# Changing an antibody Fv against the Veg protein

The target was the Veg protein from Bacillota: MEKIRTLASIKKDIEGHIGERVTLKANGGRRKVLVNNGVLESVYPSIFVVRLDTDTQRTVTYSYSDVLTKTVQLVYIG

The starting binder, with VH and VL each numbered sequentially, was: VH: QVQLVQSGAEVKKPGASVKVSCKASGYTFTDDSINWVRQAPGQGLEWMGEIEPGSGETYYDEKFQGRVTMTRDTSISTAYMELSRLRSDDTAVYYCARLGGTGQFTLDYWGQGTTVTVSS VL: DIQMTQSPSFLSASVGDRVTITCRASQSVLSFLAWYQQKPEKAPKRLIYKIFFLASGVPSRFSGSGSGTEFTLTISSLQPEDFATYYCQQYYSDPLTFGQGTKLEIK

In silico complex, binder last:
Amino acid sequence: MEKIRTLASIKKDIEGHIGERVTLKANGGRRKVLVNNGVLESVYPSIFVVRLDTDTQRTVTYSYSDVLTKTVQLVYIG
Amino acid sequence: QVQLVQSGAEVKKPGASVKVSCKASGYTFTDDSINWVRQAPGQGLEWMGEIEPGSGETYYDEKFQGRVTMTRDTSISTAYMELSRLRSDDTAVYYCARLGGTGQFTLDYWGQGTTVTVSS
Amino acid sequence: DIQMTQSPSFLSASVGDRVTITCRASQSVLSFLAWYQQKPEKAPKRLIYKIFFLASGVPSRFSGSGSGTEFTLTISSLQPEDFATYYCQQYYSDPLTFGQGTKLEIK
Repeated sequence: MEKIRTLASIKKDIEGHIGERVTLKANGGRRKVLVNNGVLESVYPSIFVVRLDTDTQRTVTYSYSDVLTKTVQLVYIG
Repeated sequence: QVQLVQSGAEVKKPGASVKVSCKASGYTFTDDSINWVRQAPGQGLEWMGEIEPGSGETYYDEKFQGRVTMTRDTSISTAYMELSRLRSDDTAVYYCARLGGTGQFTLDYWGQGTTVTVSS
Repeated sequence: DIQMTQSPSFLSASVGDRVTITCRASQSVLSFLAWYQQKPEKAPKRLIYKIFFLASGVPSRFSGSGSGTEFTLTISSLQPEDFATYYCQQYYSDPLTFGQGTKLEIK
């Protein structure tokens, strides 16, 4: 099933998962890849915030553009 | 408190080599790569290369390939950069910097710099 | 290699001014763009990563914007301690490359 993704549709999808656990796989540039687990904590007009499992005083922030370009991929772990 | 402390200033003649050290503290040394960046007087920043301290793997800018060697000693949390066949245009401040990994991969902590002067 | 070109190379402004520095990449760097501040005889200090996220401890008067190939650093109200040289840097591909720098002088 092919999907057409827009920033609005990505934001709507992410909003539906606030409070859920997520795995983030992010392109870090160059040869760098990040894999992190956390909780989708909050959403804002152009960005969203995930609180990390490994250090709950730390958050990571990504834009909906990052999801659109697949610079970050989210997998919800229910 | 992450800290990178570099060795002291060096004065060298053309054709010699220099080895700069960078001692890391305040984090697990093998978790984050160490990058080397130099700055000639009055000039901008120039990336030289990177070492992954865990594996020892290195990646060099092509303009330094063949003259630069980056190593580390994990037992004392220290990275090294050696530049050989020095020329006067290698006169610069040499910095080590940590490539911070948590979601960012940017140069988040820098050493104080090591001045290397190459003159006849 | 990805070339990073900053504009202007030199900038003179007064305390309280809004200052904008631009950075252009020779090809898209996606969102892998950082800004550094360097004061005389000091190591650079990271200001911004991923185009617009402030590093810890960086005052909110600093902001970043842009995408792909065109990026800006803005200081909304210039303070005396902002007198420094500013560098953009791409971290999309090796080799890491920096802009040539923008020296900001206080009038």

None of these binders was made or tested, and every structure and outcome is a computed prediction.

## Trial 1: VH E50W and VL F53N

VH E50, in CDR-H2, formed salt bridges with target R30, R31 and K32, while VL F53, in CDR-L2, lay against target I47 and T61. Together, the E50W and F53N changes greatly decreased predicted affinity.

The variant could not be placed reliably on the target. Removing an acid from a basic patch and making a hydrophobic contact polar could each have been costly. The starting design remained the current lead.

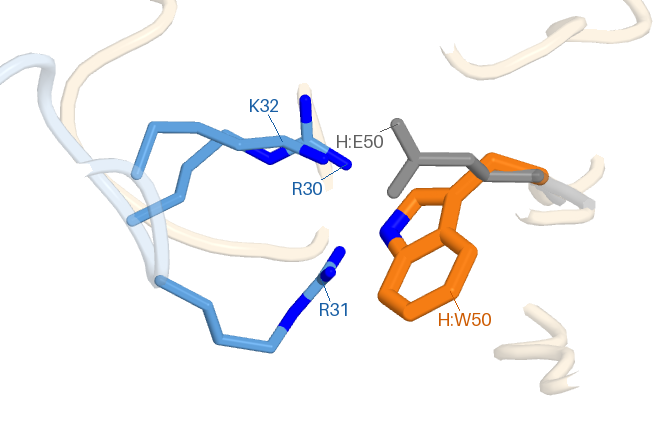
VH E50W is overlaid on the earlier pose beside target R30, R31 and K32, with the old side chain gray, the new one orange and target residues blue. Here and below, any dashes link polar atoms that lie close in one sampled model; the text follows the consensus of the predictions, so the two can differ.

## Trial 2: VH F105Y and VL F53W

VH F105, in CDR-H3, rested on target G28 and K32, and VL F53 on target I47 and T61. The model suggested that F105Y with F53W left affinity lower than before.

No dependable pose emerged. Both side chains stayed aromatic but gained bulk and a polar group, which one or both sites may have tolerated poorly.

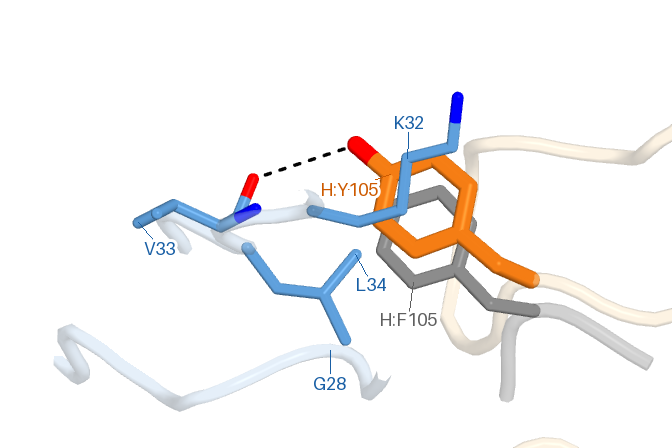
VH F105Y is shown with target G28, K32, V33 and L34.

## Trial 3: VL S31D and VL D94E

VL S31, in CDR-L1, grazed target D66 and T71, and VL D94, in CDR-L3, formed salt bridges with target R30 and R31. Placed in the current lead, S31D and D94E shifted predicted binding unfavorably.

The binding geometry was uncertain. The new aspartate may have repelled target D66, or the longer glutamate may have fitted the arginines less well.

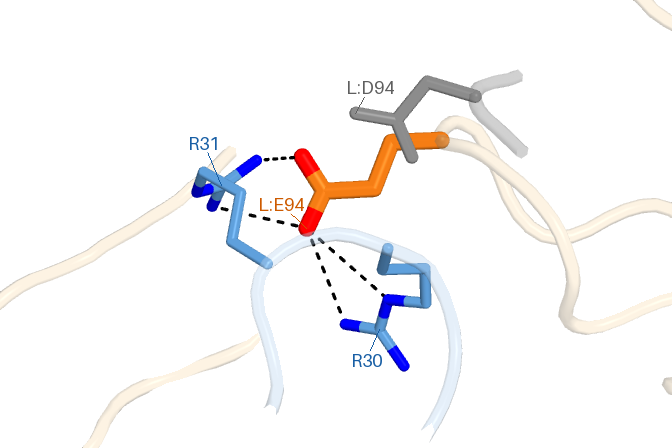
VL D94E is shown with target R30 and R31.

## Trial 4: VL F32Y and VL Y91W

VL F32, in CDR-L1, covered target N27, G28, G29 and T71, while VL Y91, in CDR-L3, brushed target G28, G29 and R30. Combining F32Y and Y91W was a predicted regression from the current lead.

The modelled complex was too uncertain to interpret. Glycines let a ring approach the backbone closely, so there may have been little room for larger aromatics.

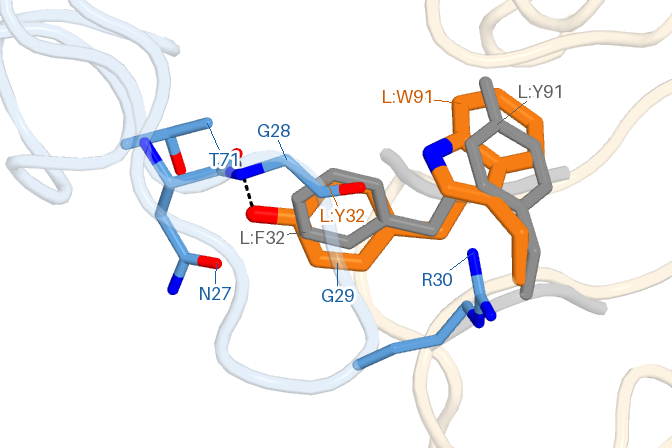
VL F32Y and Y91W are shown with target N27 to R30 and T71.

## Trial 5: VH G101E and VH F105G

In CDR-H3, VH G101 had no consistent target contact, whereas VH F105 met target G28 and K32. Given G101E and F105G, the binder was expected to bind worse.

Again there was no reliable pose. Losing the ring plausibly removed packing and loosened the loop, although this trial could not separate that from the added charge.

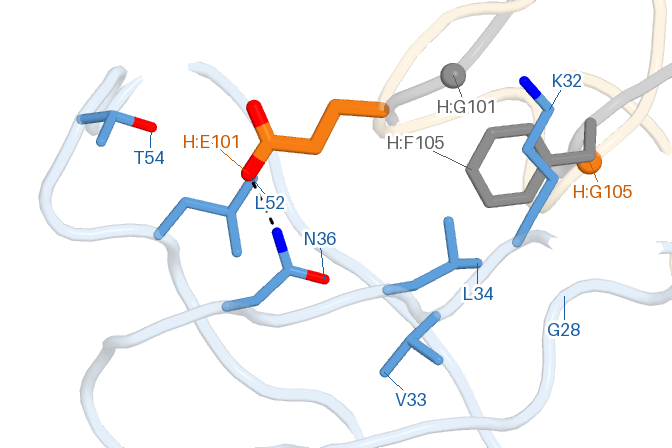
VH G101E and F105G are shown with target residues including G28, K32, V33 and L34.

## Trial 6: VH L99K

VH L99, in CDR-H3, leaned against target K32. When L99K was tried, the current lead was predicted to be by far the better binder.

The variant had no trustworthy placement. A likely cause was repulsion, since a positive charge replaced a hydrocarbon side chain next to a target lysine.

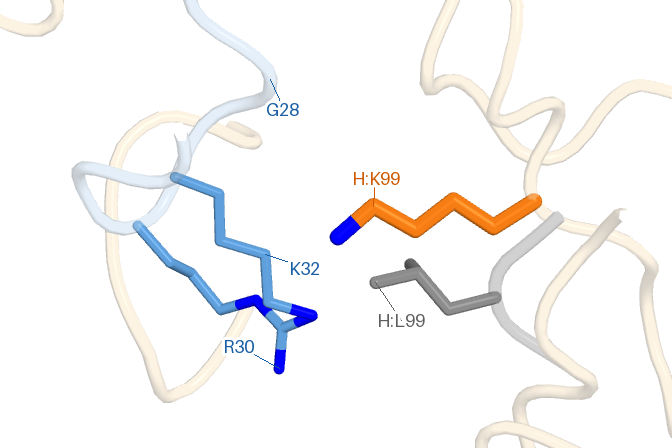
VH L99K is shown with target G28, R30 and K32.

## Trial 7: VH L99I and VH G101E

VH L99 contacted target K32, and VH G101 lacked a steady partner. The L99I and G101E changes increased predicted affinity, and this variant became the current lead.

VH I99 only skimmed target R30 and K32, while VH E101 packed against target L34 and formed a salt bridge with target R58. Those new contacts offered a plausible explanation, but neither change was tried alone.

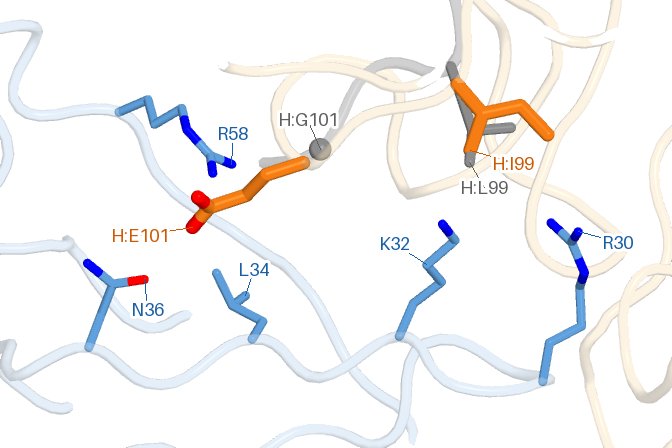
VH L99I and G101E are shown with target R30, K32, L34, N36 and R58.

## Trial 8: VH F105Y

In the current lead, VH F105 lay across target G28, K32, V33 and L34. The model suggested that F105Y alone lowered affinity, so it was not kept.

The tyrosine retained those contacts and hydrogen-bonded to the backbone of target V33, but the salt bridge from VH E101 to target R58 disappeared. Accommodating the hydroxyl may have shifted the loop, costing more than the hydrogen bond returned.

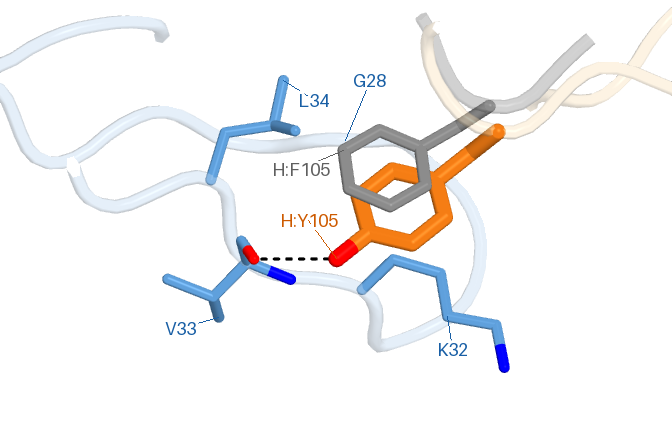
VH F105Y is shown beside target G28, K32, V33 and L34.

## Trial 9: VL Y49F and VL F53I

The framework residue VL Y49 had no persistent target contact, and VL F53 now rested on target T61. Y49F and F53I shifted predicted binding favorably, and both were carried into the current lead.

VL F49 lightly touched target T61, and VL I53 fitted against target I47, T61 and Y62. Elsewhere, VH E52 gained a salt bridge to target R31, VH Q104 a hydrogen bond to the backbone of target T61, and VL F52 contact with target S46. A compact, branched side chain may have let the surfaces settle together, though the credit belonged to the pair.

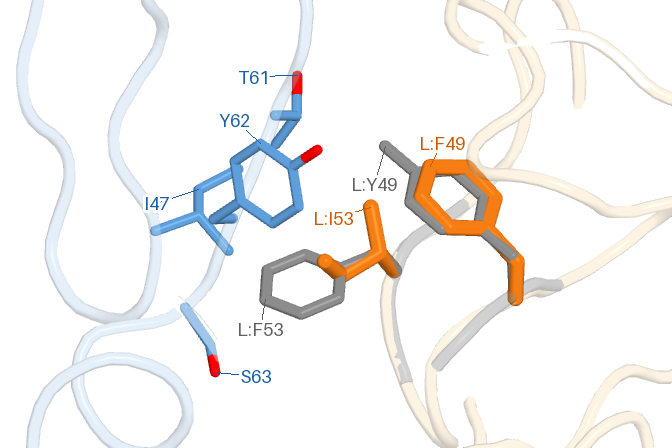
VL Y49F and F53I are shown with target I47, T61, Y62 and S63, with the old binder overlaid on the new pose.

## Trial 10: VH Y59A

VH Y59, in CDR-H2, lay against target R31. Y59A was a large predicted regression from the current lead.

Alanine made no steady contact. VH E50 and E52 lost their salt bridges to target R31, and target R58 exchanged VH E101 for VH D32 while coming near the like-charged VH R98. The tyrosine ring probably held target R31 where the acids could reach it.

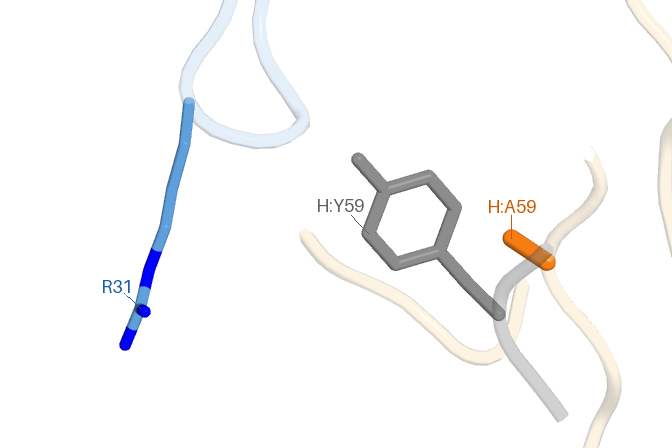
VH Y59A is shown with target R31.

## Trial 11: VL S31R and VL I53V

VL S31 made slight contact with target D66, and VL I53 nestled against target I47, T61 and Y62. With S31R and I53V, the binder was expected to bind much worse.

No reliable pose was available to explain this. Arginine might have been too bulky despite the nearby acid, or valine too short to maintain the packing.

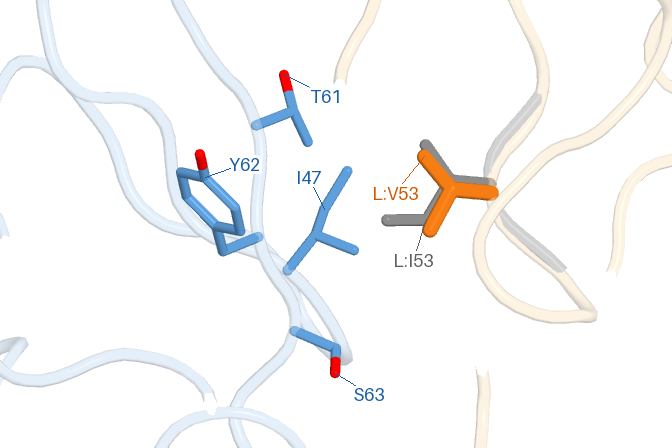
VL I53V is overlaid on the earlier pose beside target I47, T61, Y62 and S63.

## Trial 12: VH F105L

VH F105 spanned target G28, K32, V33 and L34. Against F105L, the current lead remained the better predicted binder.

Leucine lost target V33 but kept the others. Target R31 lost its salt bridges with VH E50 and E52 and its packing with VH Y59, while target R58 paired with VH D32 near VH R98. Taken with the tyrosine result, this suggested that the site favored a flat, wholly nonpolar ring.

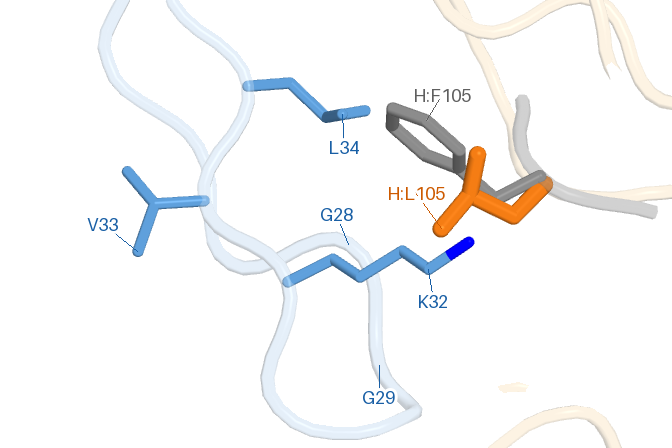
VH F105L is shown with target G28, G29, K32, V33 and L34.

## Trial 13: VH Q104V and VL I53Q

VH Q104, in CDR-H3, hydrogen-bonded to the backbone of target T61, and VL I53 contacted target I47, T61 and Y62. The Q104V and I53Q changes sharply decreased predicted affinity.

VH V104 merely brushed target L34, as VL Q53 did target T61. Also lost were the contacts of VH E52 with target R31, VH E101 with target L34, and VL F52 with target S46. Either the missing hydrogen bond or the reduced hydrophobic packing could have loosened the interface.

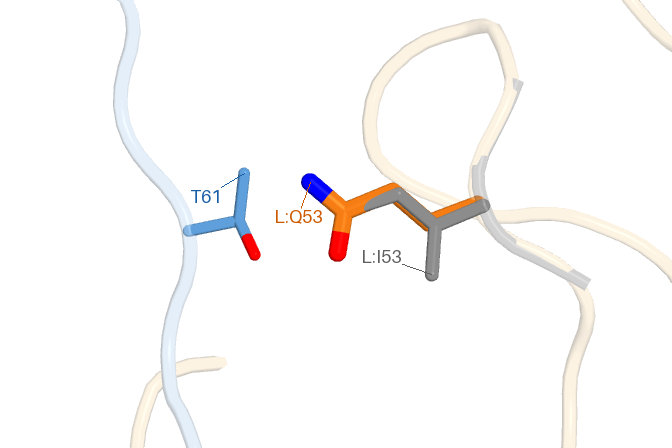
VL I53Q is shown with target T61, with the old binder overlaid on the new pose.

## Trial 14: VH G100A

VH G100, in CDR-H3, had no stable contact with the target. The model suggested that G100A left affinity higher than before, and the variant became the current lead.

Alanine only grazed target R58, but its surroundings rearranged. Target R58 left VH E101 and its packing with VH T102, pairing with VH D32 near VH R98, while VH E101 moved from target L34 to target K32. The VH D32 salt bridge had also appeared in losing variants, so it could not alone explain the gain. Alanine may have restricted the loop to a useful shape.

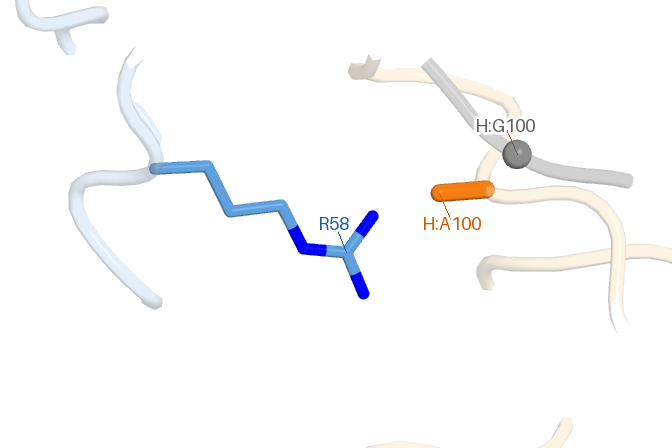
VH G100A is shown with target R58.

## Trial 15: VH E52Q

VH E52, in CDR-H2, formed salt bridges with target R31 and K32. Placed in the current lead, E52Q left predicted binding about where it was, and it was not carried forward.

Glutamine kept only a glancing contact with target K32. The charge was perhaps dispensable because VH E50 engaged the same residues.

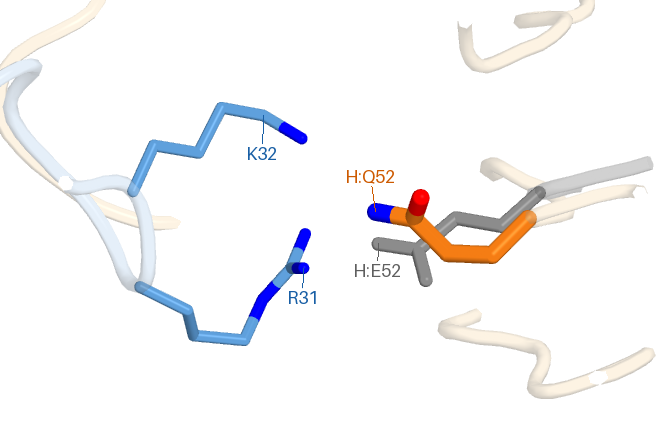
VH E52Q is shown with target R31 and K32.

## Trial 16: VH Q104V

VH Q104 lay against target V60 and hydrogen-bonded to the backbone of target T61. Q104V alone was a large predicted regression from the current lead.

Valine scarcely reached target T61, and packing was lost between VH T102 and target L34 and between VL K50 and target Y62. Glutamine's reach and amide probably anchored this region, so Q104V might have sufficed to cause the loss in trial 13.

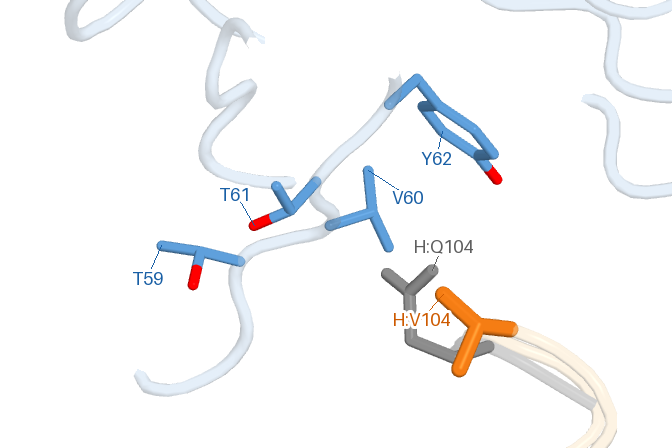
VH Q104V is shown with target T59, V60, T61 and Y62.

## The final design

The best design came from trial 14 and was predicted to bind far better than the start. It carried VH L99I, G100A and G101E with VL Y49F and F53I.

Its sequence was: VH: QVQLVQSGAEVKKPGASVKVSCKASGYTFTDDSINWVRQAPGQGLEWMGEIEPGSGETYYDEKFQGRVTMTRDTSISTAYMELSRLRSDDTAVYYCARIAETGQFTLDYWGQGTTVTVSS VL: DIQMTQSPSFLSASVGDRVTITCRASQSVLSFLAWYQQKPEKAPKRLIFKIFILASGVPSRFSGSGSGTEFTLTISSLQPEDFATYYCQQYYSDPLTFGQGTKLEIK

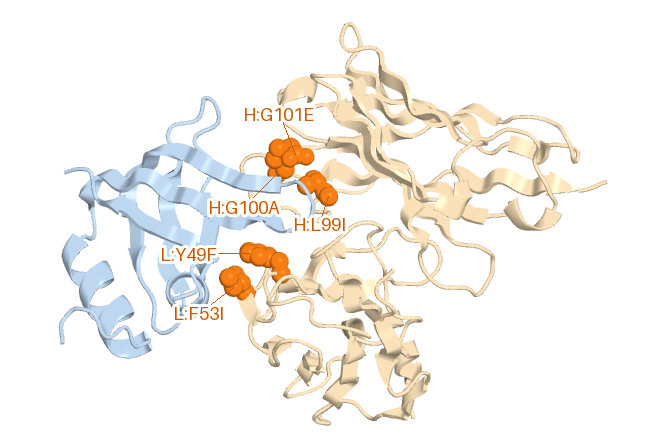
The final complex is shown with the target pale blue, the binder pale orange and the changed side chains as orange spheres.

## What the predictions favored

Around target R30, R31 and K32, the predictions favored acids supported by aromatic packing. VH E50, VH E101 and VL D94 supplied charge, VH Y59 braced target R31, and phenylalanine was the best residue tried at VH 105. VL F32 covered the neighboring target glycines, while the charge on VH E52 appeared optional.

Around target I47, T61 and Y62, they favored glutamine at VH 104 for its backbone hydrogen bond and isoleucine at VL 53, introduced alongside VL F49. Within CDR-H3, they favored a nonpolar residue at VH 99 and alanine over glycine at VH 100.

The clearest things to avoid were a positive charge at VH 99, removal of the ring at VH 59, valine at VH 104, and a hydroxylated or smaller side chain at VH 105. Charged residues at VL 31 and larger aromatics at VL 32 and 91 were also disfavored, but only in paired changes, so their individual effects remained uncertain.